# Designing a nanobody against a DUF3343 domain-containing protein

Our target is a DUF3343 domain-containing protein from Clostridia: MIQKIPRYLLTFHSTSGAIAVERFCKKHKIPGRLIPVPREISASCGLSWAVEAEQEKCLTQVELEFEDEIEGKWLLDI

Our starting nanobody, numbered sequentially like the target: DVQLVESGGGVVQPGGSLRLSCVASGYTISDYFHGWYRQAPGKEREKVAHIATDGGTQYADSAKGRFTISRDESKNTVYLQMNSLRPEDTAAYYCRARNLFLRRRYWGQGTLVTVSS

Computed backbone of the complex, before any changes:
């Protein structure tokens, strides 16, 4: 009975990129969390940064700062 | 076919200004992140400025307060306004476009900026 909601996910080339994003978001109080990459996605590392879709604007700073670490972006109901 | 063409480079005295242009074809610029990068002889390419799809911007510390990235969607063009130029700004300047959803990345050919007296 867990309700899935739309979320944006960032995936990364490496685990170190994912961890760096988490540290950055914690420092700057940016919403989101690390989750295991959903099985619907094929990615180079097993961690993703997830945020609810209505909070997508909070990702702009992350995307600008970590452009080289980010492998891709997805929108999924999870 | 995606193409990025930079222009506006040249020779300028210290304290001067230049405006670089990056004309894009083959895509709509509001769908892509854009950045300006530069590479001086013997150095690695470094980020100067970025602009996100929603218009948010970020600057390298060396550029803050002097450079402004902007875009004009009607001309499908991204700009870098460079003010208060210094000899250390001498480099080849490159435009980059990226779409994170499509996982696509493109570079222009570069435009040379020389700051010298």
């Amino acid at each position: 009975m867990i309700q899935k909601i739309p979320r944006y996910l960032l995936t990364f080339h490496s685990t170190s990129g994912a961890i760096a994003v988490e540290r950055f978001c914690k420092k700057h109080k940016i919403p989101g969390r690390l989750i295991p990459v959903p099985r619907e996605i094929s990615a180079s590392c097993g961690l993703s940064w997830a945020v609810e879709a209505e909070q997508e604007k909070c990702l702009t700073q992350v995307e600008l700062e970590f452009e080289d670490e980010i492998e891709g972006k997805w929108l999924l109901d999870i | 076919d995606v193409q990025l063409v930079e222009s506006g480079g040249g020779v300028v005295q210290p304290g001067g200004s230049l405006r670089l242009s990056c004309v894009a074809s083959g895509y709509t610029i509001s769908d892509y992140f854009h950045g300006w990068y530069r590479q001086a002889p013997g150095k690695e390419r470094e980020k100067v400025a970025h602009i996100a799809t929603d218009g948010g911007t970020q600057y390298a510390d060396s550029a803050k307060g002097r450079f402004t990235i902007s875009r004009d969607e009607s001309k499908n063009t991204v700009y870098l306004q460079m003010n208060s130029l210094r000899p250390e700004d001498t480099a080849a300047y490159y435009c980059r476009a990226r779409n994170l959803f499509l996982r696509r990345r493109y570079w222009g050919q570069g435009t040379l900026v020389t700051v010298s007296s």

Every structure and every effect on binding here is a computer prediction, and none has been measured.

## D54P and R103K

Our first mutant, D54P with R103K, behaves in the prediction as a compromised binder. In the parent sequence, D54 in CDR2 hydrogen-bonds to the target's T60, and R103 in CDR3 rests against the target's G72 and W74. Proline gives up that hydrogen bond and constrains the loop, while lysine keeps the charge but lacks arginine's flat tip. The mutant has no reliable pose, so either change could be responsible. We keep the parent.

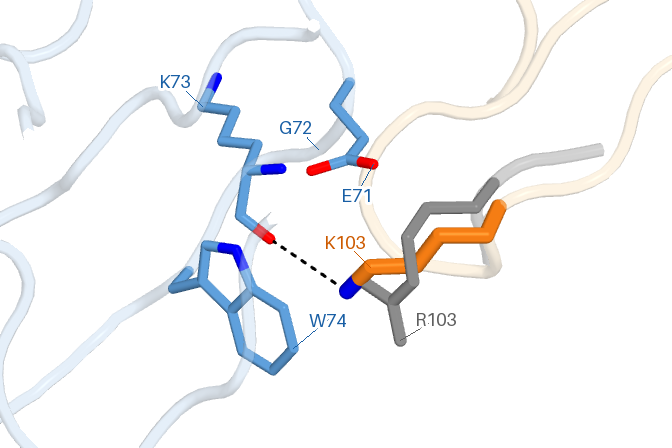
R103K near target residues E71 to W74, with the old side chain in gray, the new one in orange and the target's residues in blue. Each close-up shows one of several predicted models, with close polar atoms joined by dashes; the description keeps to bonds found in a majority of the models.

## G56V and R103M

Given G56V and R103M, the mutant is expected to roughly equal the parent sequence in binding. G56 in CDR2 only grazes the target's L64, whereas valine reaches the target's T60, and the binder's D54 loses its hold on that threonine. Methionine covers the target's G72 and W74 as arginine did, which suggests that this contact needs no positive charge. Neither change is carried forward.

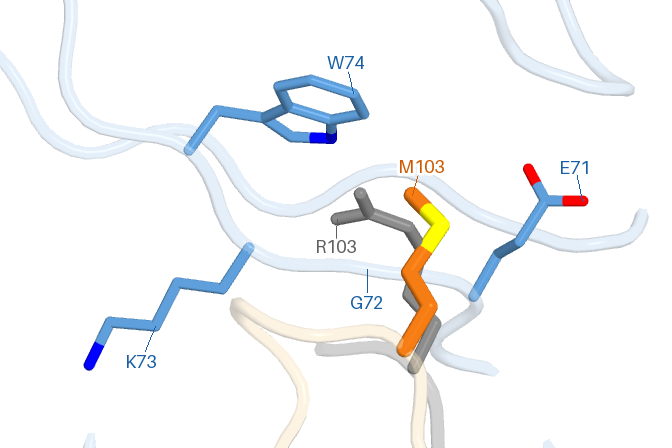
R103M beside target residues E71, G72, K73 and W74.

## F101I and R103Y

Swapping in F101I and R103Y is predicted to leave a much weaker binder. The parent's F101, in CDR3, lies against Y8, K73 and W74 on the target's strands. Branched isoleucine may fit that surface less well than a flat ring, and tyrosine may be too rigid at 103. With no dependable pose, we cannot separate these possibilities, and the parent stays.

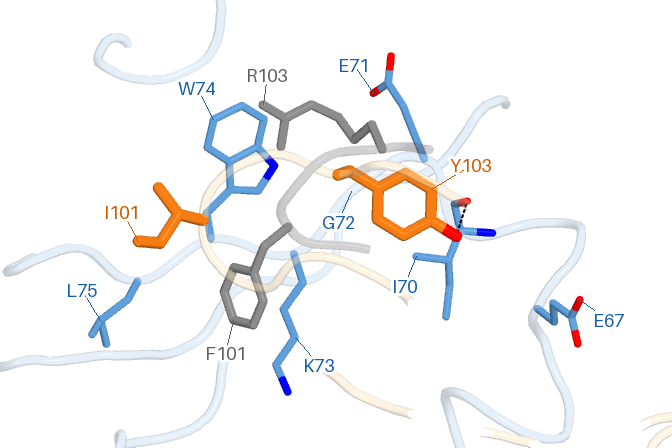
F101I and R103Y with target residues E67 and I70 to L75.

## D54F and F101H

By the prediction, D54F with F101H appears to compromise binding. Phenylalanine cannot make aspartate's hydrogen bond to the target's T60, and histidine offers the target's Y8 and W74 a smaller, more polar ring. Either could cost us, but the mutant's placement is too uncertain to tell. We drop both.

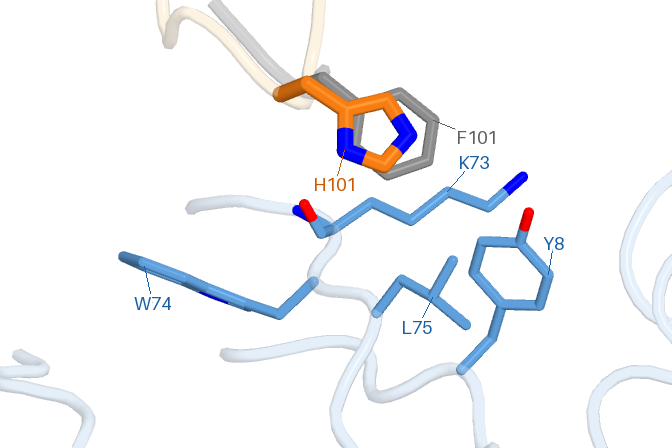
F101H near target residues Y8, K73, W74 and L75.

## A52M

Judged against the parent sequence, A52M confers greatly diminished predicted binding. A52 in CDR2 sits against L64 on the target's helix. Methionine is hydrophobic too, so the likely problem is size: a gap that suits a methyl group may not take a long side chain. That is an inference, since no credible pose emerges. Alanine stays.

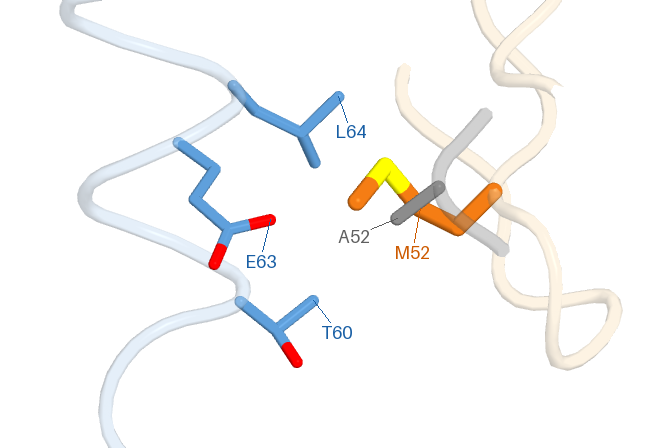
A52M with target residues T60, E63 and L64.

## R96D

With R96D, the binder may well bind less avidly, according to the model. R96 in CDR3 forms salt bridges with the target's E67 and D68. We get no trustworthy pose for the mutant, but putting a negative charge opposite those acids would plausibly turn attraction into repulsion. We keep arginine.

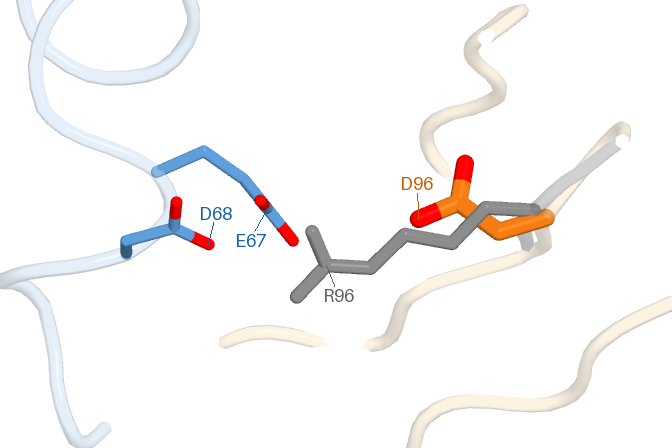
R96D, laid onto the parent's pose, with target residues E67 and D68.

## F33W and D54Y

The mutant carrying F33W and D54Y behaves as a severely compromised binder in the model. The parent's F33, in CDR1, leans on the target's E63 and L64, and D54 meets T60 on the same helix. Two bulkier side chains may crowd this surface, though the pose is too uncertain to show it. Notice that every replacement of D54 has come with a second change, so we cannot blame it alone. The parent stands.

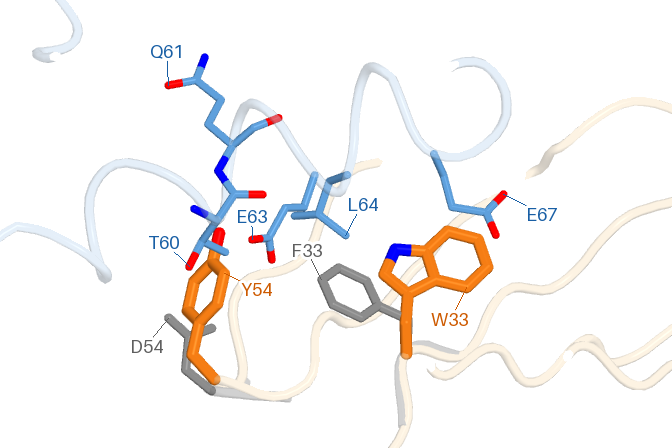
F33W and D54Y, laid onto the parent's pose, with target residues T60, Q61, E63, L64 and E67.

## R105F

Given R105F, the mutant is expected to fall short of the parent sequence. R105 in CDR3 only brushes the target's E67, and the mutant has no reliable pose, so the contacts don't explain the loss. Perhaps a positive charge helps near this acidic surface even without close contact. Arginine stays.

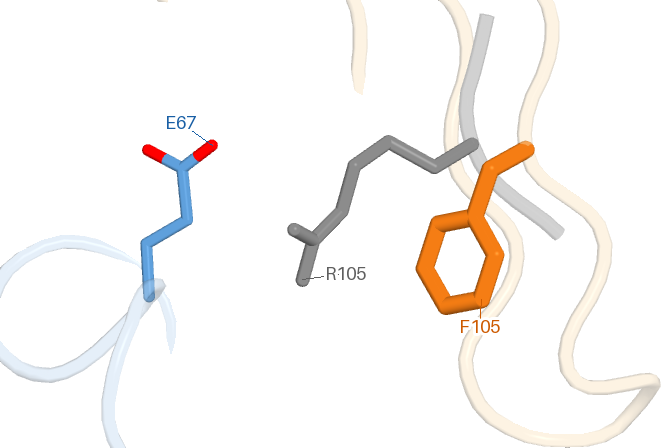
R105F near the target's E67.

## L100T

Swapping in L100T should, by the calculation, leave a weaker binder. L100 in CDR3 nestles against the target's E63 and I70, and its backbone hydrogen-bonds to the backbone of the target's K73. The mutant cannot be placed with confidence, but smaller, more polar threonine probably fills this space poorly. We stay with the parent.

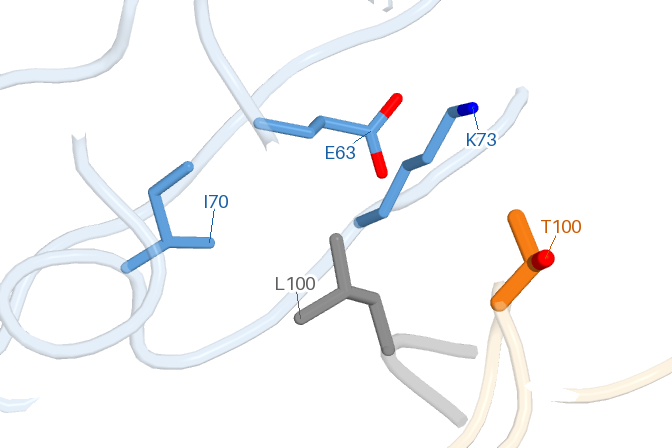
L100T with target residues E63, I70 and K73.

## F33Y and R103Q

In the model, F33Y with R103Q appears to boost binding. Tyrosine keeps phenylalanine's contacts with the target's E63 and L64 and adds a hydrogen bond to E63, a natural partner for its hydroxyl. Glutamine at 103 stays on the target's G72 but lets go of W74, and the binder's R105 picks up a hydrogen bond to the target's H13. It is tempting to credit the hydroxyl, but the changes arrive together. Both enter the new parent sequence.

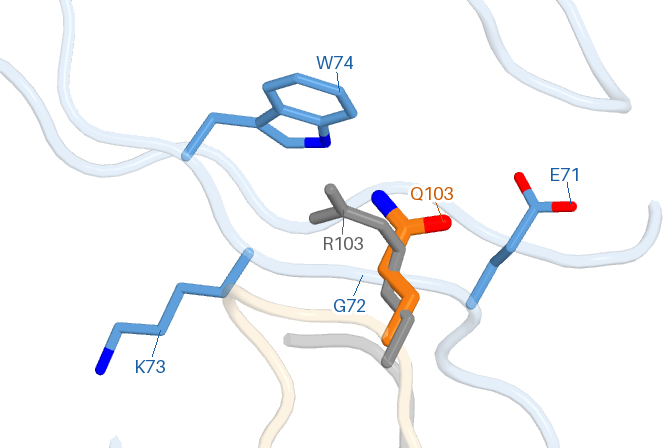
R103Q beside target residues E71, G72, K73 and W74.

## L100F

Judged against that new parent, L100F confers improved predicted binding. Phenylalanine keeps leucine's contacts with the target's E63, I70 and K73, including the backbone hydrogen bond, and also reaches E67. Put this next to threonine, and the position seems to favor a large hydrophobic group, which can cover isoleucine and the carbon stretches of the charged side chains. We carry F100 forward.

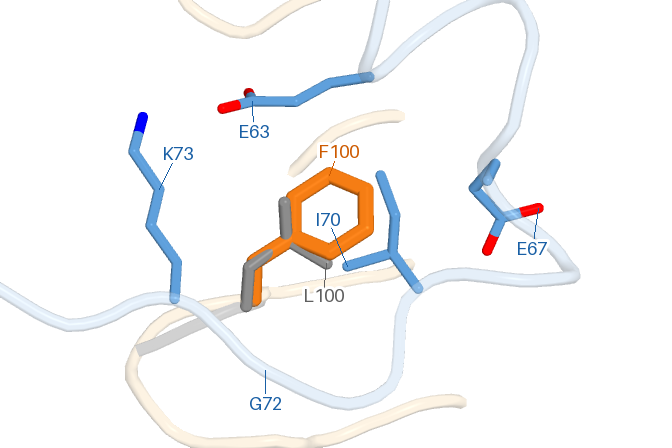
L100F among target residues E63, E67, I70, G72 and K73.

## R98T and F101W

With R98T and F101W, the binder may well bind far more avidly, the model tells us. R98 in CDR3 makes a salt bridge with the target's E67 and hydrogen bonds to the target's backbone at E67, I70 and E71. Threonine trades these for a hydrogen bond to E67, still resting against it. The binder's R105 now bonds to the backbone of E67 and I70, perhaps using room that R98 has vacated.

Meanwhile, tryptophan's larger ring keeps the contacts with the target's Y8, K73 and W74 and extends to L75. We cannot divide the credit, but notice that a design can lose a salt bridge and still come out ahead. Both changes join the parent sequence.

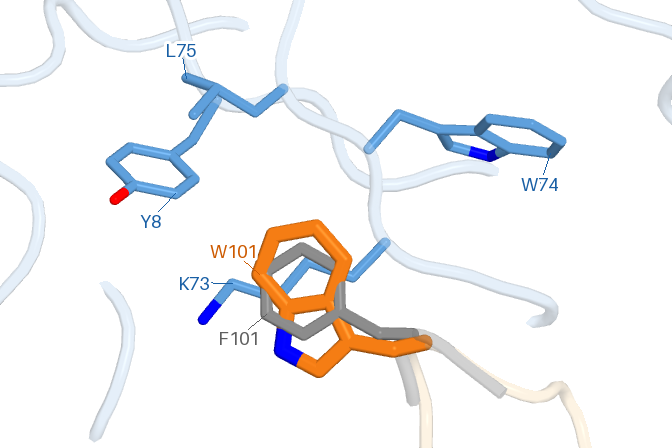
F101W with target residues Y8, K73, W74 and L75.

## Y33I and W101F

The mutant with Y33I and W101F behaves in the prediction as roughly equivalent to the parent sequence. Isoleucine holds on to the target's L64 but loses E63, and phenylalanine no longer reaches the target's L75. The binder's F100 gains contact with the target's G72 and K73, which might compensate. So neither the hydroxyl at 33 nor the larger ring at 101 looks essential here. The parent keeps Y33 and W101.

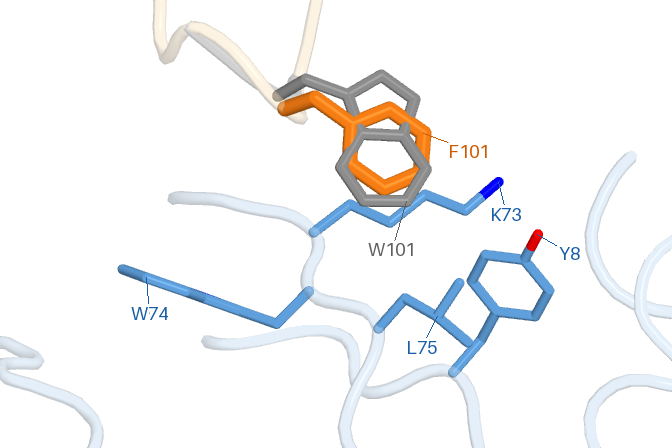
W101F with target residues Y8, K73, W74 and L75.

## Q58R

Given Q58R, the mutant is expected to about match the parent sequence. Both side chains at this CDR2 position lie against the target's L64 and E65, and arginine turns glutamine's hydrogen bond with E65 into a salt bridge. Why no gain? The binder's H50 loses its hydrogen bond to the backbone of the target's L64, and pairing charges also costs them their surrounding water; either might offset the benefit. We keep glutamine.

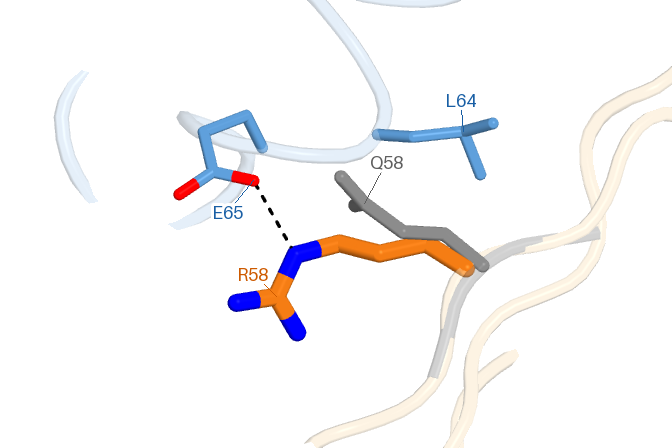
Q58R beside target residues L64 and E65.

## H50M

Swapping in H50M is predicted to leave a stronger binder. Methionine gives up that hydrogen bond from CDR2 and instead settles against the target's L64 and E67. The gain comes even though the binder's Y37 and R96 lose their polar links to the target's D68. A flexible, nonpolar side chain probably suits the leucine's surroundings better than a polar ring does. M50 goes into the parent sequence.

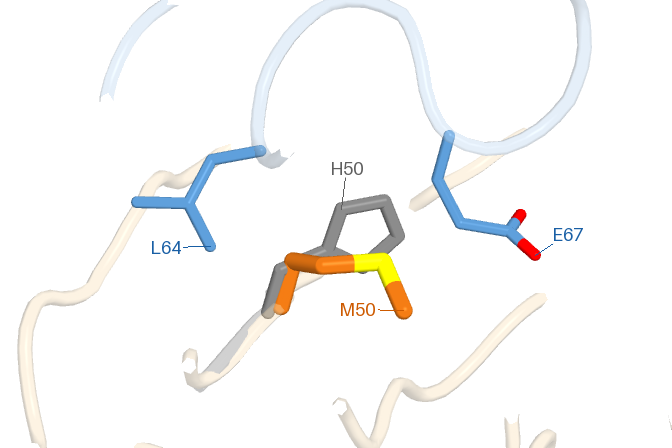
H50M with target residues L64 and E67.

## G56W and W101Q

By the calculation, G56W with W101Q appears to compromise binding. Tryptophan at 56 reaches the target's T60, where glycine only skimmed L64. Glutamine at 101, however, keeps just the target's K73 and loses Y8, W74 and L75. Uncovering that aromatic and hydrophobic patch is the likelier cause, although neither change is tested alone. We keep the parent.

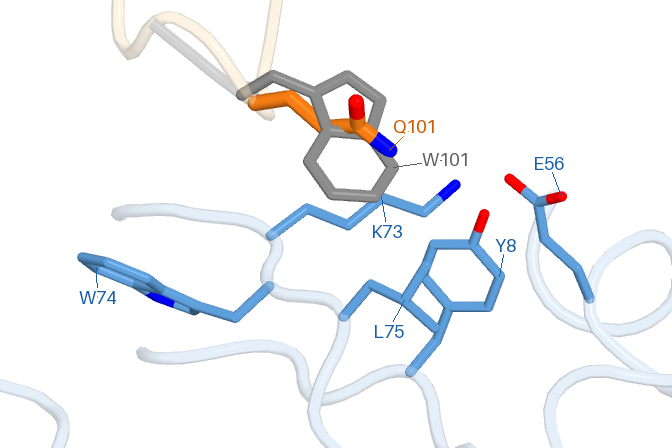
W101Q with target residues Y8, E56, K73, W74 and L75.

## Y33D and G56M

Judged against the parent sequence, Y33D with G56M confers diminished predicted binding. Aspartate still touches the target's L64, but it puts a negative charge close to E63, where tyrosine made a hydrogen bond. Methionine at 56 gains contact with the target's T60, Q61 and L64. Repulsion may outweigh that extra packing, though methionine could itself be unhelpful. Neither change is kept.

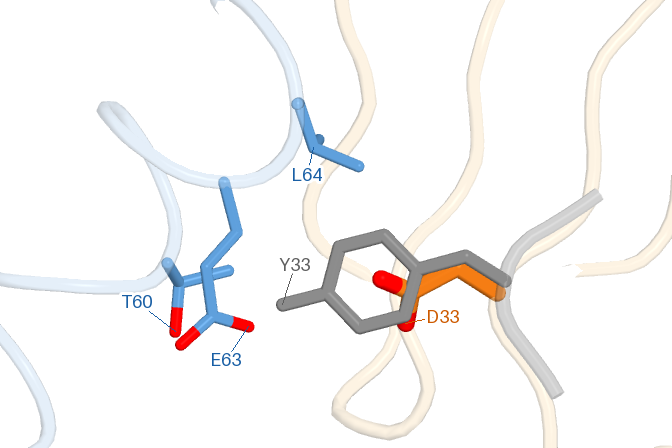
Y33D near target residues T60, E63 and L64.

## What this target wants from a binder

The best design overall carries F33Y, H50M, R98T, L100F, F101W and R103Q. It has a confidently modelled interface and is predicted to bind far better than the starting nanobody.

Here is its sequence: DVQLVESGGGVVQPGGSLRLSCVASGYTISDYYHGWYRQAPGKEREKVAMIATDGGTQYADSAKGRFTISRDESKNTVYLQMNSLRPEDTAAYYCRATNFWLQRRYWGQGTLVTVSS

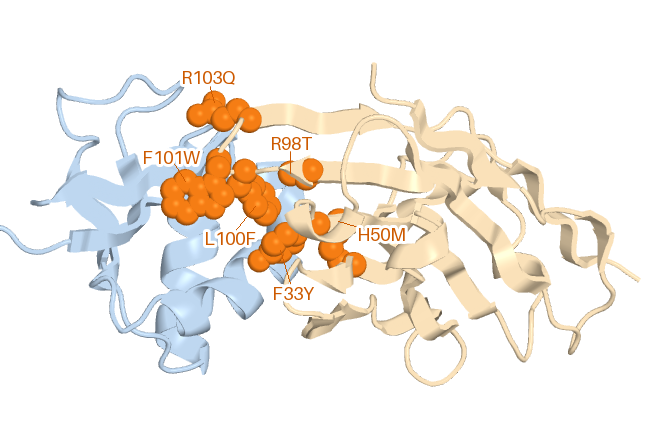
The final complex, with the target in pale blue, the binder in pale orange and the side chains that differ from the start as orange spheres.

So what do the predictions favor? Around L64 on the target's helix, they favor nonpolar packing of the right size: methionine at binder position 50, a small alanine at 52, and an uncharged residue such as tyrosine at 33, which also bonds to the target's E63. Toward the target's strands, they favor aromatic rings, with phenylalanine at 100 against I70 and tryptophan or phenylalanine at 101 against Y8, K73 and W74.

The target's E67 draws polar partners from the binder: R96, T98 and the framework's Y37. The binder's R105 is worth keeping too, and ends up bonded to the target's backbone at I70 and E71. The binder's D54 and Q58 add hydrogen bonds to the target's T60 and E65, while position 103 can do without a charge.

The predictions argue against acids at binder positions 33 and 96, bulk at 52, and smaller polar residues at 100 or 101, although the evidence at 33 and 101 comes from paired changes. No mutant that enlarges 56 or replaces D54 comes out ahead, and an added salt bridge at 58 brings no predicted gain.